A leucine on a strand of the target lies at the centre of this site, where side chains from a helix and a strand of the binder meet. The target is a restriction endonuclease type IV Mrr domain-containing protein from Oomycota, and its partner is a 78-residue minibinder.

Target sequence: MLGTLRTNREKGLAFEQQVVRLMQTLNCELQATQQSRDGGIDHQGFWTLPDLEVDVVTQCKNESKPVGVHYVREFHGVLSFFPRTTMGLFASASGYSLYAQRFFLRMTHPAILCTVDTKSGRLTSFLLNDRAQTLLPKLTVGSLFVNQEHALALTYGDKILG

Starting binder: SKISKTVLLFFEYLFDKYPDESFLVIMQYGNSEIQVYFDKKKKELSISDQDTDRRVIVEVKDREDIFEKLEEMLEEFE

Backbone model:
């Protein structure tokens, strides 16, 4: 009965690292911020694509319930301190409430809401708002189904990422 | 088009990784959704556009034939 019991802090840090590893497979290099006192930023880095490079800041939540609107609203407030050419990336272990998604669609800063399955480390959702799509015009997200299994896949121009 | 190129890329990937399987690709763009399905057992390729309710099904022989027909069918949906 001595399984891998972790504290909430340890689970949060593990999820943050899981997001780093996942995004690295998509050519996005993220580093943990040393200034956690700044609130709401877990990572900073850049996403290198064939024809552009985008600065990225992230926030991660590894909770058992969908991320509520207050977390997304808080993230929007943090993003206001960054240029409109910086992409916000929010990563959740358990998805997003309908109200969080509605607020996200109205945000005036480029942002992505993604969901990462903590068991597999894979994307299960990847949502861009209009500002994010404008910043990444060649990015496309598709659903692939093989043997009743679903995989989310991303392309940029004529390349599959990952 | 962007959607056509992406579907072809996914088919290349899926044939390389799952050469003996059926598979479905779903692409969403704007207010539209396109579904492209390869049925290995029936040797059929189908494309559905959920916005227009159009569906096209063709018989296919092998991988080369599939890509040739897929390009033709995707051009007609543009």
């Amino acid at each position: 009965m001595l399984g891998t019991l972790r504290t909430n802090r340890e689970k949060g840090l593990a999820f943050e690292q899981q997001v780093v590893r996942l995004m690295q497979t998509l050519n996005c290099e993220l580093q943990a911020t040393q200034q956690s006192r700044d609130g709401g930023i877990d990572h900073q880095g850049f996403w290198t694509l064939p024809d552009l490079e985008v600065d990225v800041v992230t926030q991660c939540k590894n909770e058992s319930k969908p991320v509520g609107v207050h977390y997304v609203r808080e993230f929007h407030g943090v993003l206001s301190f960054f240029p409109r050419t910086t992409m916000g990336l929010f990563a959740s272990a358990s998805g997003y409430s309908l109200y969080a998604q509605r607020f996200f669609l109205r945000m005036t800063h480029p942002a992505i809401l993604c969901t990462v399955d903590t068991k597999s480390g894979r994307l299960t959702s990847f949502l861009l708002n209009d500002r994010a799509q404008t910043l990444l015009p060649k990015l496309t997200v598709g659903s692939l189904f093989v043997n009743q299994e679903h995989a989310l896949a991303l392309t940029y121009g004529d390349k599959i990422l990952g | 088009s962007k959607i056509s190129k992406t579907v072809l890329l996914f088919f290349e990937y899926l044939f390389d990784k799952y050469p003996d399987e059926s598979f479905l690709v779903i692409m969403q763009y704007g207010n539209s959704e396109i579904q492209v399905y390869f049925d290995k057992k029936k040797k059929e390729l189908s494309i559905s556009d959920q916005d227009t309710d159009r569906r096209v099904i063709v018989e296919v022989k092998d991988r080369e034939d599939i890509f040739e027909k897929l390009e033709e069918m995707l051009e007609e949906f543009e």

All structures and outcomes here are computed, and none has been confirmed by experiment.

That leucine is Leu144; residues numbered above 78 always belong to the target, and the others named here to the binder. The binder's first strand pairs with the target backbone at Ser143 and Phe145, while its first helix covers Leu144, Ala153, Thr155 and Ile160. Each design is built on the best so far, the incumbent, and its mutations are kept only if it takes over that role.

Relative to the starting binder, L9Q/E21R is predicted to weaken the association greatly. Leu9, in the first helix, lies against Asp158, Lys159 and Ile160, while the loop residue Glu21 touches Val146 and hydrogen-bonds to Asn147. The mutant cannot be placed reliably on the target, so lost hydrophobic contact is only a plausible explanation.

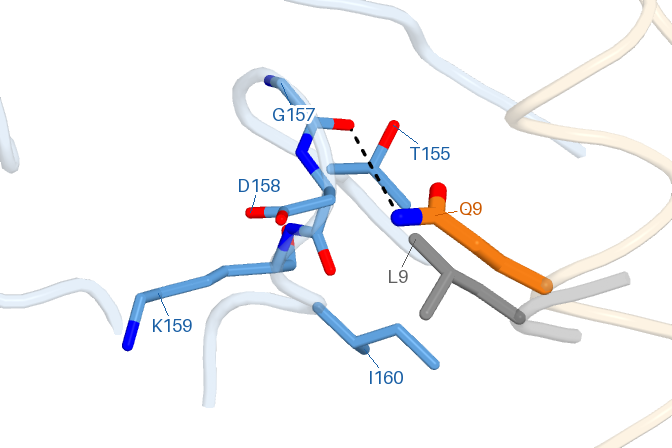
L9Q near Asp158, Lys159 and Ile160, with the old side chain gray, the new one orange and target residues blue. Here and below, any dashes link polar atoms that lie close in one sampled model; the text follows the consensus of the predictions, so the two can differ.

When F10Y/S22E is introduced, the modelled complex is weaker. Phe10 sits among Gly142, Leu144, Ala153, Thr155 and Ile160, and tyrosine adds hydrogen bonds to Thr155 and the Ala153 backbone. Loop position 22 stays peripheral. The new bonds may not repay the cost of burying a hydroxyl.

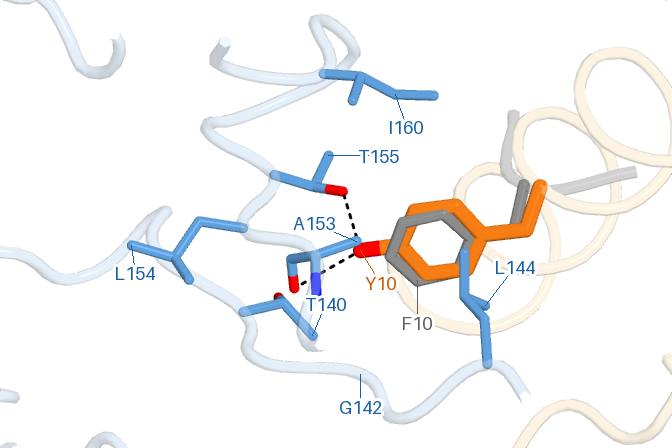
F10Y among target Gly142, Leu144, Ala153, Thr155 and Ile160.

Given F23Y/L24D, the design is expected to fall far short of the incumbent. Strand position 23 only grazes the target with either ring, and Asp24 keeps leucine's backbone pairing and contact with Phe145. A carboxylate probably suits that aromatic neighbour poorly, and aspartate is also a weak strand former.

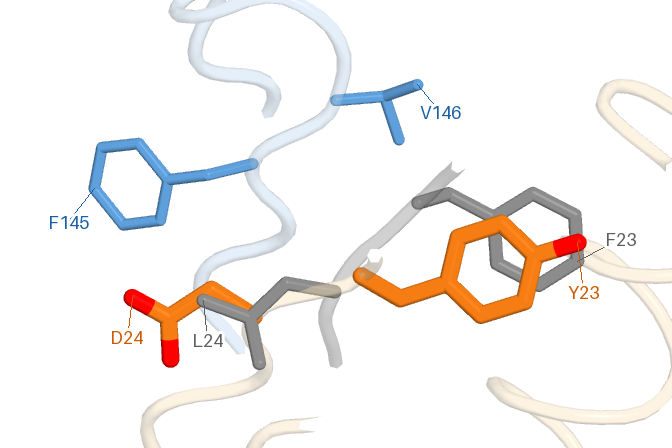
F23Y/L24D beside target Phe145 and Val146.

F10Y/E21M yields a looser predicted binder. Tyr10 again bonds to Ala153 and Thr155, while Met21 touches Val146 and Asn147 without glutamate's hydrogen bond. Tyrosine has now lost with different companions, which casts suspicion on its hydroxyl.

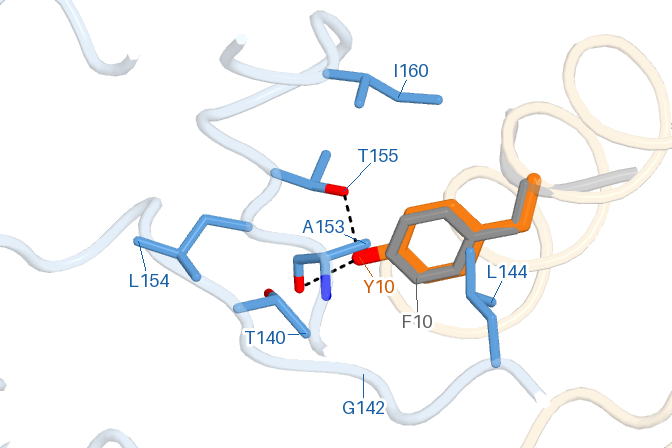
F10Y with target Leu144, Ala153 and Thr155 nearby.

The binder carrying Y29N/E71K outperforms the incumbent in predicted binding and replaces it. Neither position 29, in the first strand, nor position 71, in the second helix, contacts the target consistently before or after. Elsewhere, Met27 gains contact with Gly142 and Glu21 loses its bond to Asn147. These shifts do not readily explain the gain.

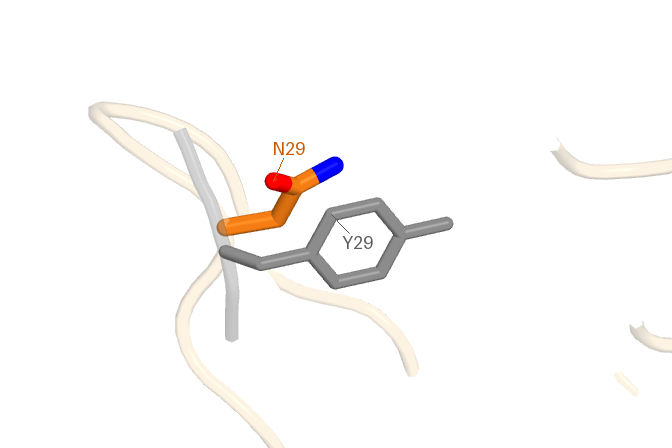
Y29N, with no target residue close enough to be drawn.

Should E21R/Q28L be adopted, the target is expected to be held far more weakly. Arg21 keeps Asn147 but leaves Val146, and Leu28 merely brushes Val141, where glutamine had no steady contact. The helix also loses the hydrogen bond from Thr6 to Thr155 and the contact of Tyr13 with Leu144, suggesting a disturbance beyond the mutated sites.

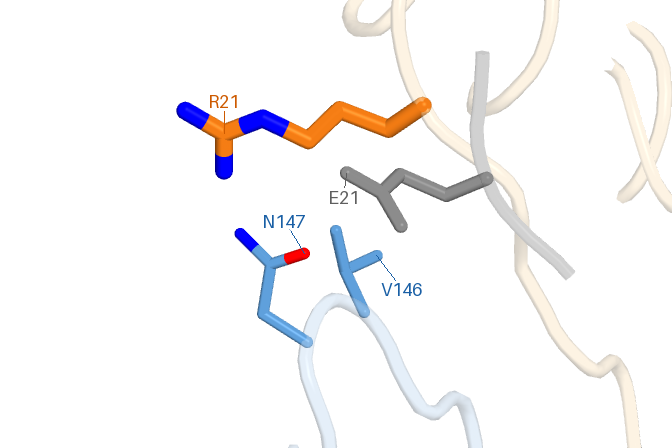
E21R beside target Val146 and Asn147.

Relative to the incumbent, F10L/L14A weakens the computed association. Leu10 retains Ala153, Thr155 and Ile160 but no longer reaches Gly142 or Leu144. Ala14 still touches Leu144, which gains Phe23 as a neighbour and loses Val25. Shrinking both helix residues together probably leaves Leu144 less well covered.

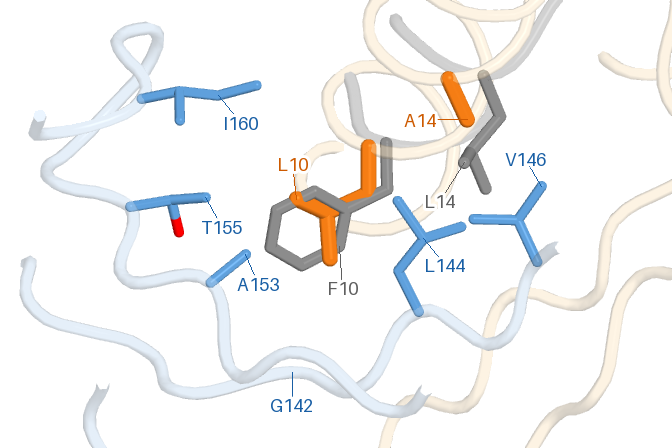
F10L/L14A around target Leu144, Ala153 and Ile160.

When E21K/M27D is introduced, the predicted complex is much weaker, with no dependable binding geometry. In the incumbent, Glu21 rests against Val146 and Asn147, and Met27 against Thr140 and Gly142. A short, charged aspartate may unsettle the pairing strand, although this design cannot separate the two mutations.

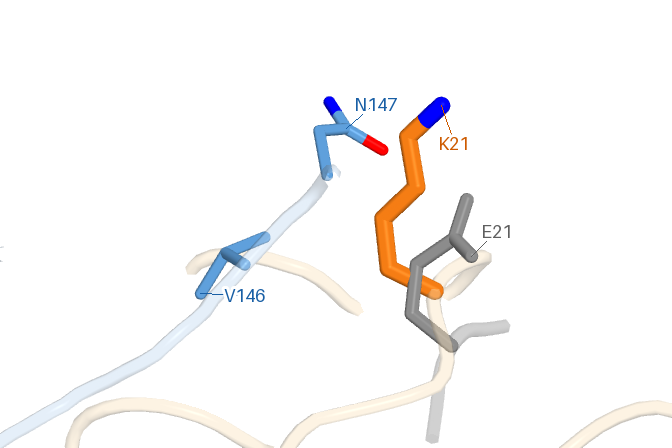
E21K near target Val146 and Asn147.

Given E21K/I26R, the design is expected to roughly equal the incumbent, which stays. Lys21 keeps the loop contacts, and Arg26 preserves isoleucine's backbone bond to Ser143 and its contact with Phe145, perhaps through arginine's long aliphatic stem. Lysine's apparent tolerance here points toward Asp27 as the main problem in the previous design.

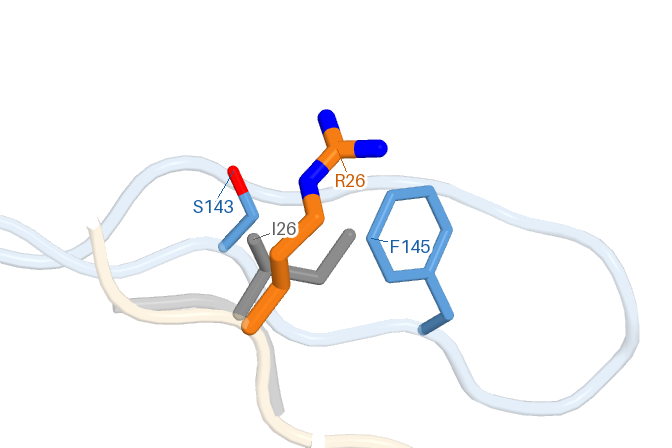
I26R beside target Ser143 and Phe145.

F10I/L14I yields a far looser binder in the prediction. Ile10 loses Gly142 and Ile160, although Ile14 still meets Leu144. The hydrogen bonds from Lys2 to the Pro137 backbone and from Thr6 to Thr155 disappear, as does Tyr13's contact with Leu144. Side chains branched at the beta carbon may seat this helix badly.

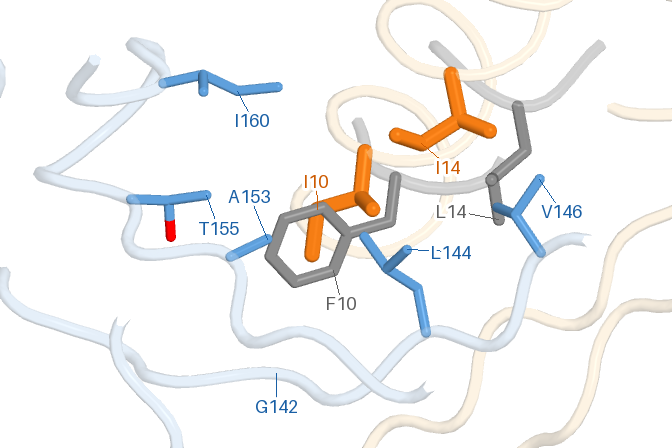
F10I/L14I among target Gly142, Leu144, Thr155 and Ile160.

The binder carrying I26S/M27H is predicted to underperform the incumbent by a wide margin. Ile26 and Met27 offer nonpolar surface to Phe145 and to Thr140 and Gly142, respectively. Their more polar replacements may fail to support the strand pairing, but the modelled arrangement is too uncertain to show new contacts.

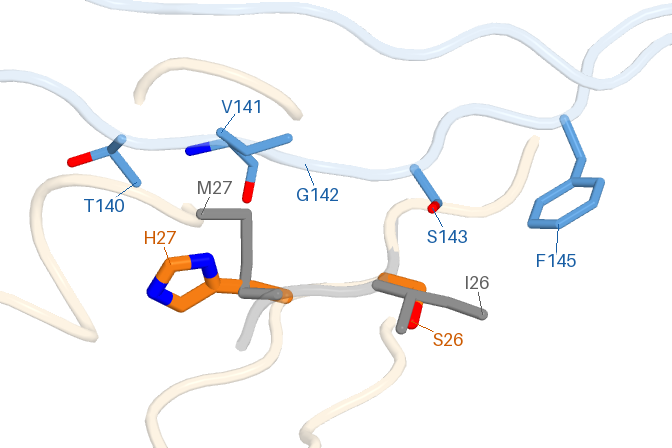
I26S/M27H along target Thr140, Gly142, Ser143 and Phe145.

Should V25I/M27V be adopted, the target is expected to be held more tightly, and this design becomes the incumbent. Ile25 brings an extra carbon to the existing Leu144 contact, while Val27 only skims the surface that methionine occupied. Lys2 gains a hydrogen bond to the Leu139 backbone, and Tyr13 leaves Leu144. Fuller packing at 25 or valine's preference for strands could each contribute.

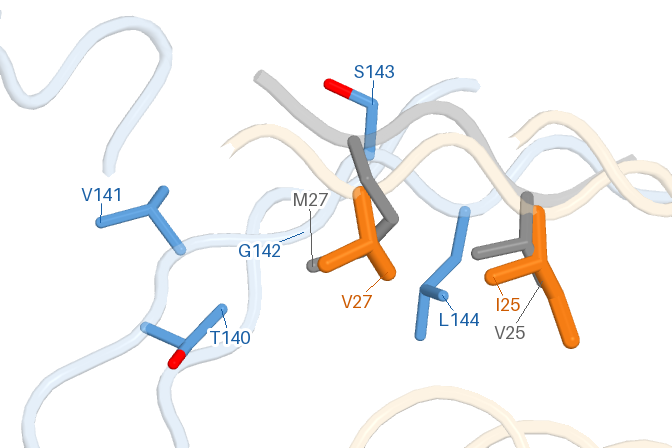
V25I/M27V along the target strand from Thr140 to Leu144.

Relative to the new incumbent, F23M/N29H weakens the predicted association. Met23 keeps phenylalanine's contact with Val146. Unlike asparagine, His29 reaches Gln133 and Thr140 and bonds to the Pro137 backbone, while the backbones of Gln28 and Gly30 bond to Val141 and Gln133. However, Lys2 loses its bond to Leu139 and Tyr13 leaves Ile160. The extended pairing may come at the helix's expense.

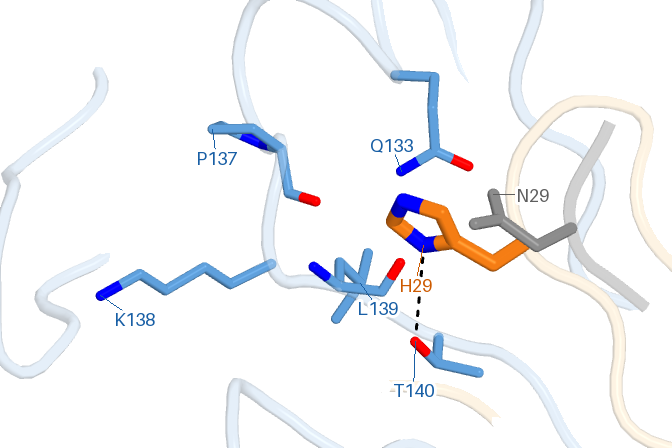
N29H near target Gln133, Pro137 and Thr140.

When K5R/F10L is introduced, the modelled complex is tighter, and both mutations are carried forward. Arg5 lightly approaches Gly157 and Asp158, where lysine had no steady contact, and may add some charge attraction. Leu10 gives up Gly142 but holds Leu144, Ala153, Thr155 and Ile160. In the earlier F10L/L14A design it missed Leu144, so its fit seems to depend on its neighbours. Neither mutation can be credited alone.

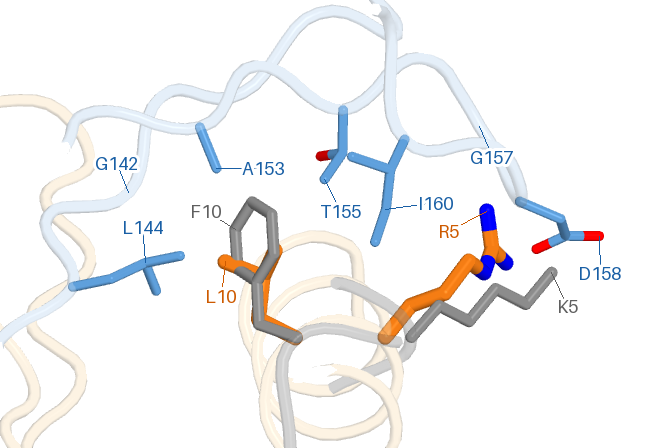
K5R/F10L near target Leu144, Thr155, Asp158 and Ile160.

Given E21S/I25T, the design is expected to fall short of the incumbent. Ser21 hydrogen-bonds to Asn147 but abandons Val146, and Thr25 scarcely reaches Leu144, against which isoleucine rested. The polar bond apparently does not make up for the lost packing.

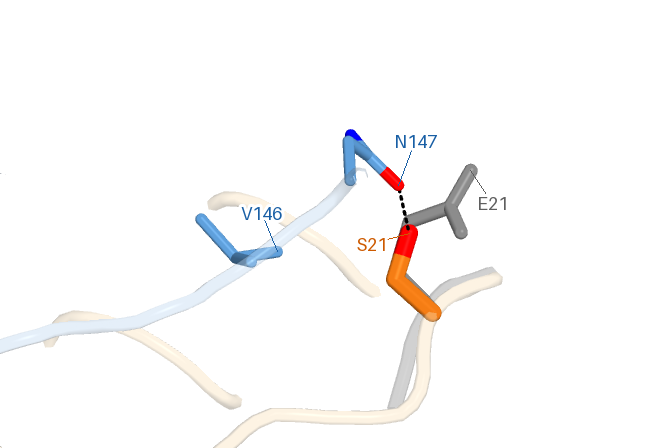
E21S beside target Val146 and Asn147.

F23L/L24A yields a looser predicted binder. Leu23 loses Val146 and only grazes Phe145, while Ala24 keeps both the backbone bond and the contact with Phe145. With that pairing intact, the likely cost is less buried nonpolar surface.

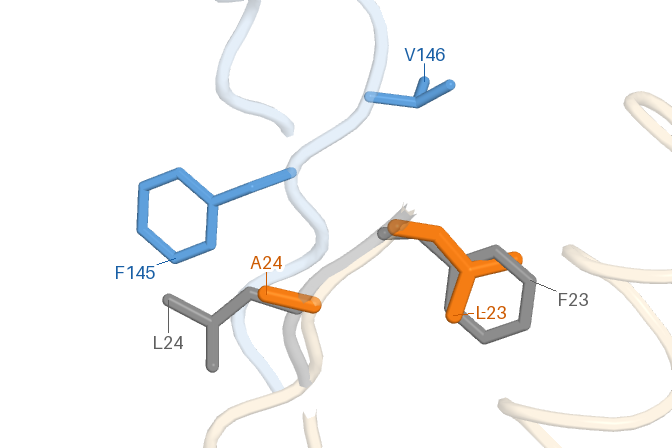
F23L/L24A beside target Phe145 and Val146.

The binder carrying L10Y/L14I greatly underperforms the incumbent in computed binding. Tyr10 keeps leucine's neighbours and adds hydrogen bonds to Ala153 and Thr155, and Ile14 stays on Leu144. Yet Thr155 loses its bond with Thr6 and its contact with Leu9. Both substitutions have appeared in losing designs before, and either may displace the helix.

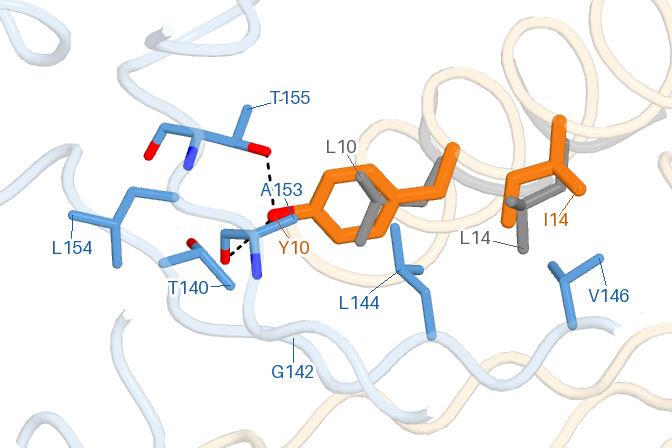
L10Y/L14I among target Leu144, Val146, Ala153 and Thr155.

The best design overall carries K5R/F10L/V25I/M27V/Y29N/E71K. It is predicted to bind far better than the starting binder, with a confidently modelled interface.

Final binder: SKISRTVLLLFEYLFDKYPDESFLIIVQNGNSEIQVYFDKKKKELSISDQDTDRRVIVEVKDREDIFEKLKEMLEEFE

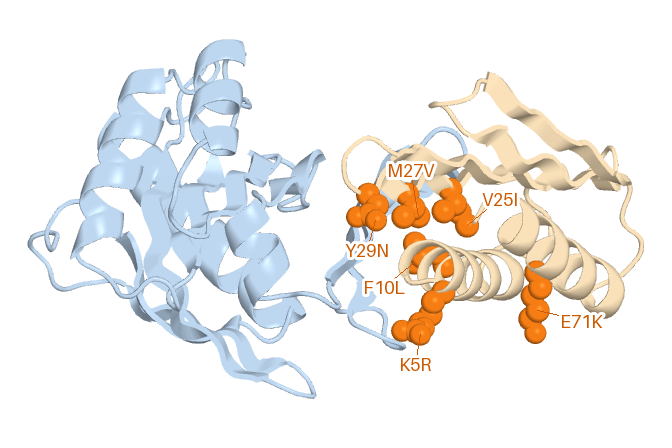
The final complex, with the target pale blue, the binder pale orange and side chains that differ from the start as orange spheres.

The predictions favor a binder that pairs a strand with the target's Ser143 and Phe145, through the backbone at positions 26 and 24, and surrounds Leu144 with hydrophobic side chains. On that strand they favor phenylalanine at 23 against Val146, leucine at 24 against Phe145, and isoleucine at 25 against Leu144, accompanied by valine at 27. Position 26 appears to need some aliphatic length, supplied by isoleucine or arginine. On the helix they favor leucines at 9, 10 and 14, with Tyr13 against Ile160 and hydrogen bonds from Lys2 and Thr6; phenylalanine also fits at 10. In the loop, Tyr18 and a long side chain at 21, glutamate or lysine, cover Val146.

Because the mutations come in pairs, the warnings are inferences too. The predictions disfavor tyrosine at 10, isoleucine at 10 or 14, glutamine at 9, aspartate at 24 or 27, and small replacements for the side chains covering Leu144 and Phe145. On this surface, they favor preserving nonpolar packing over adding hydrogen bonds.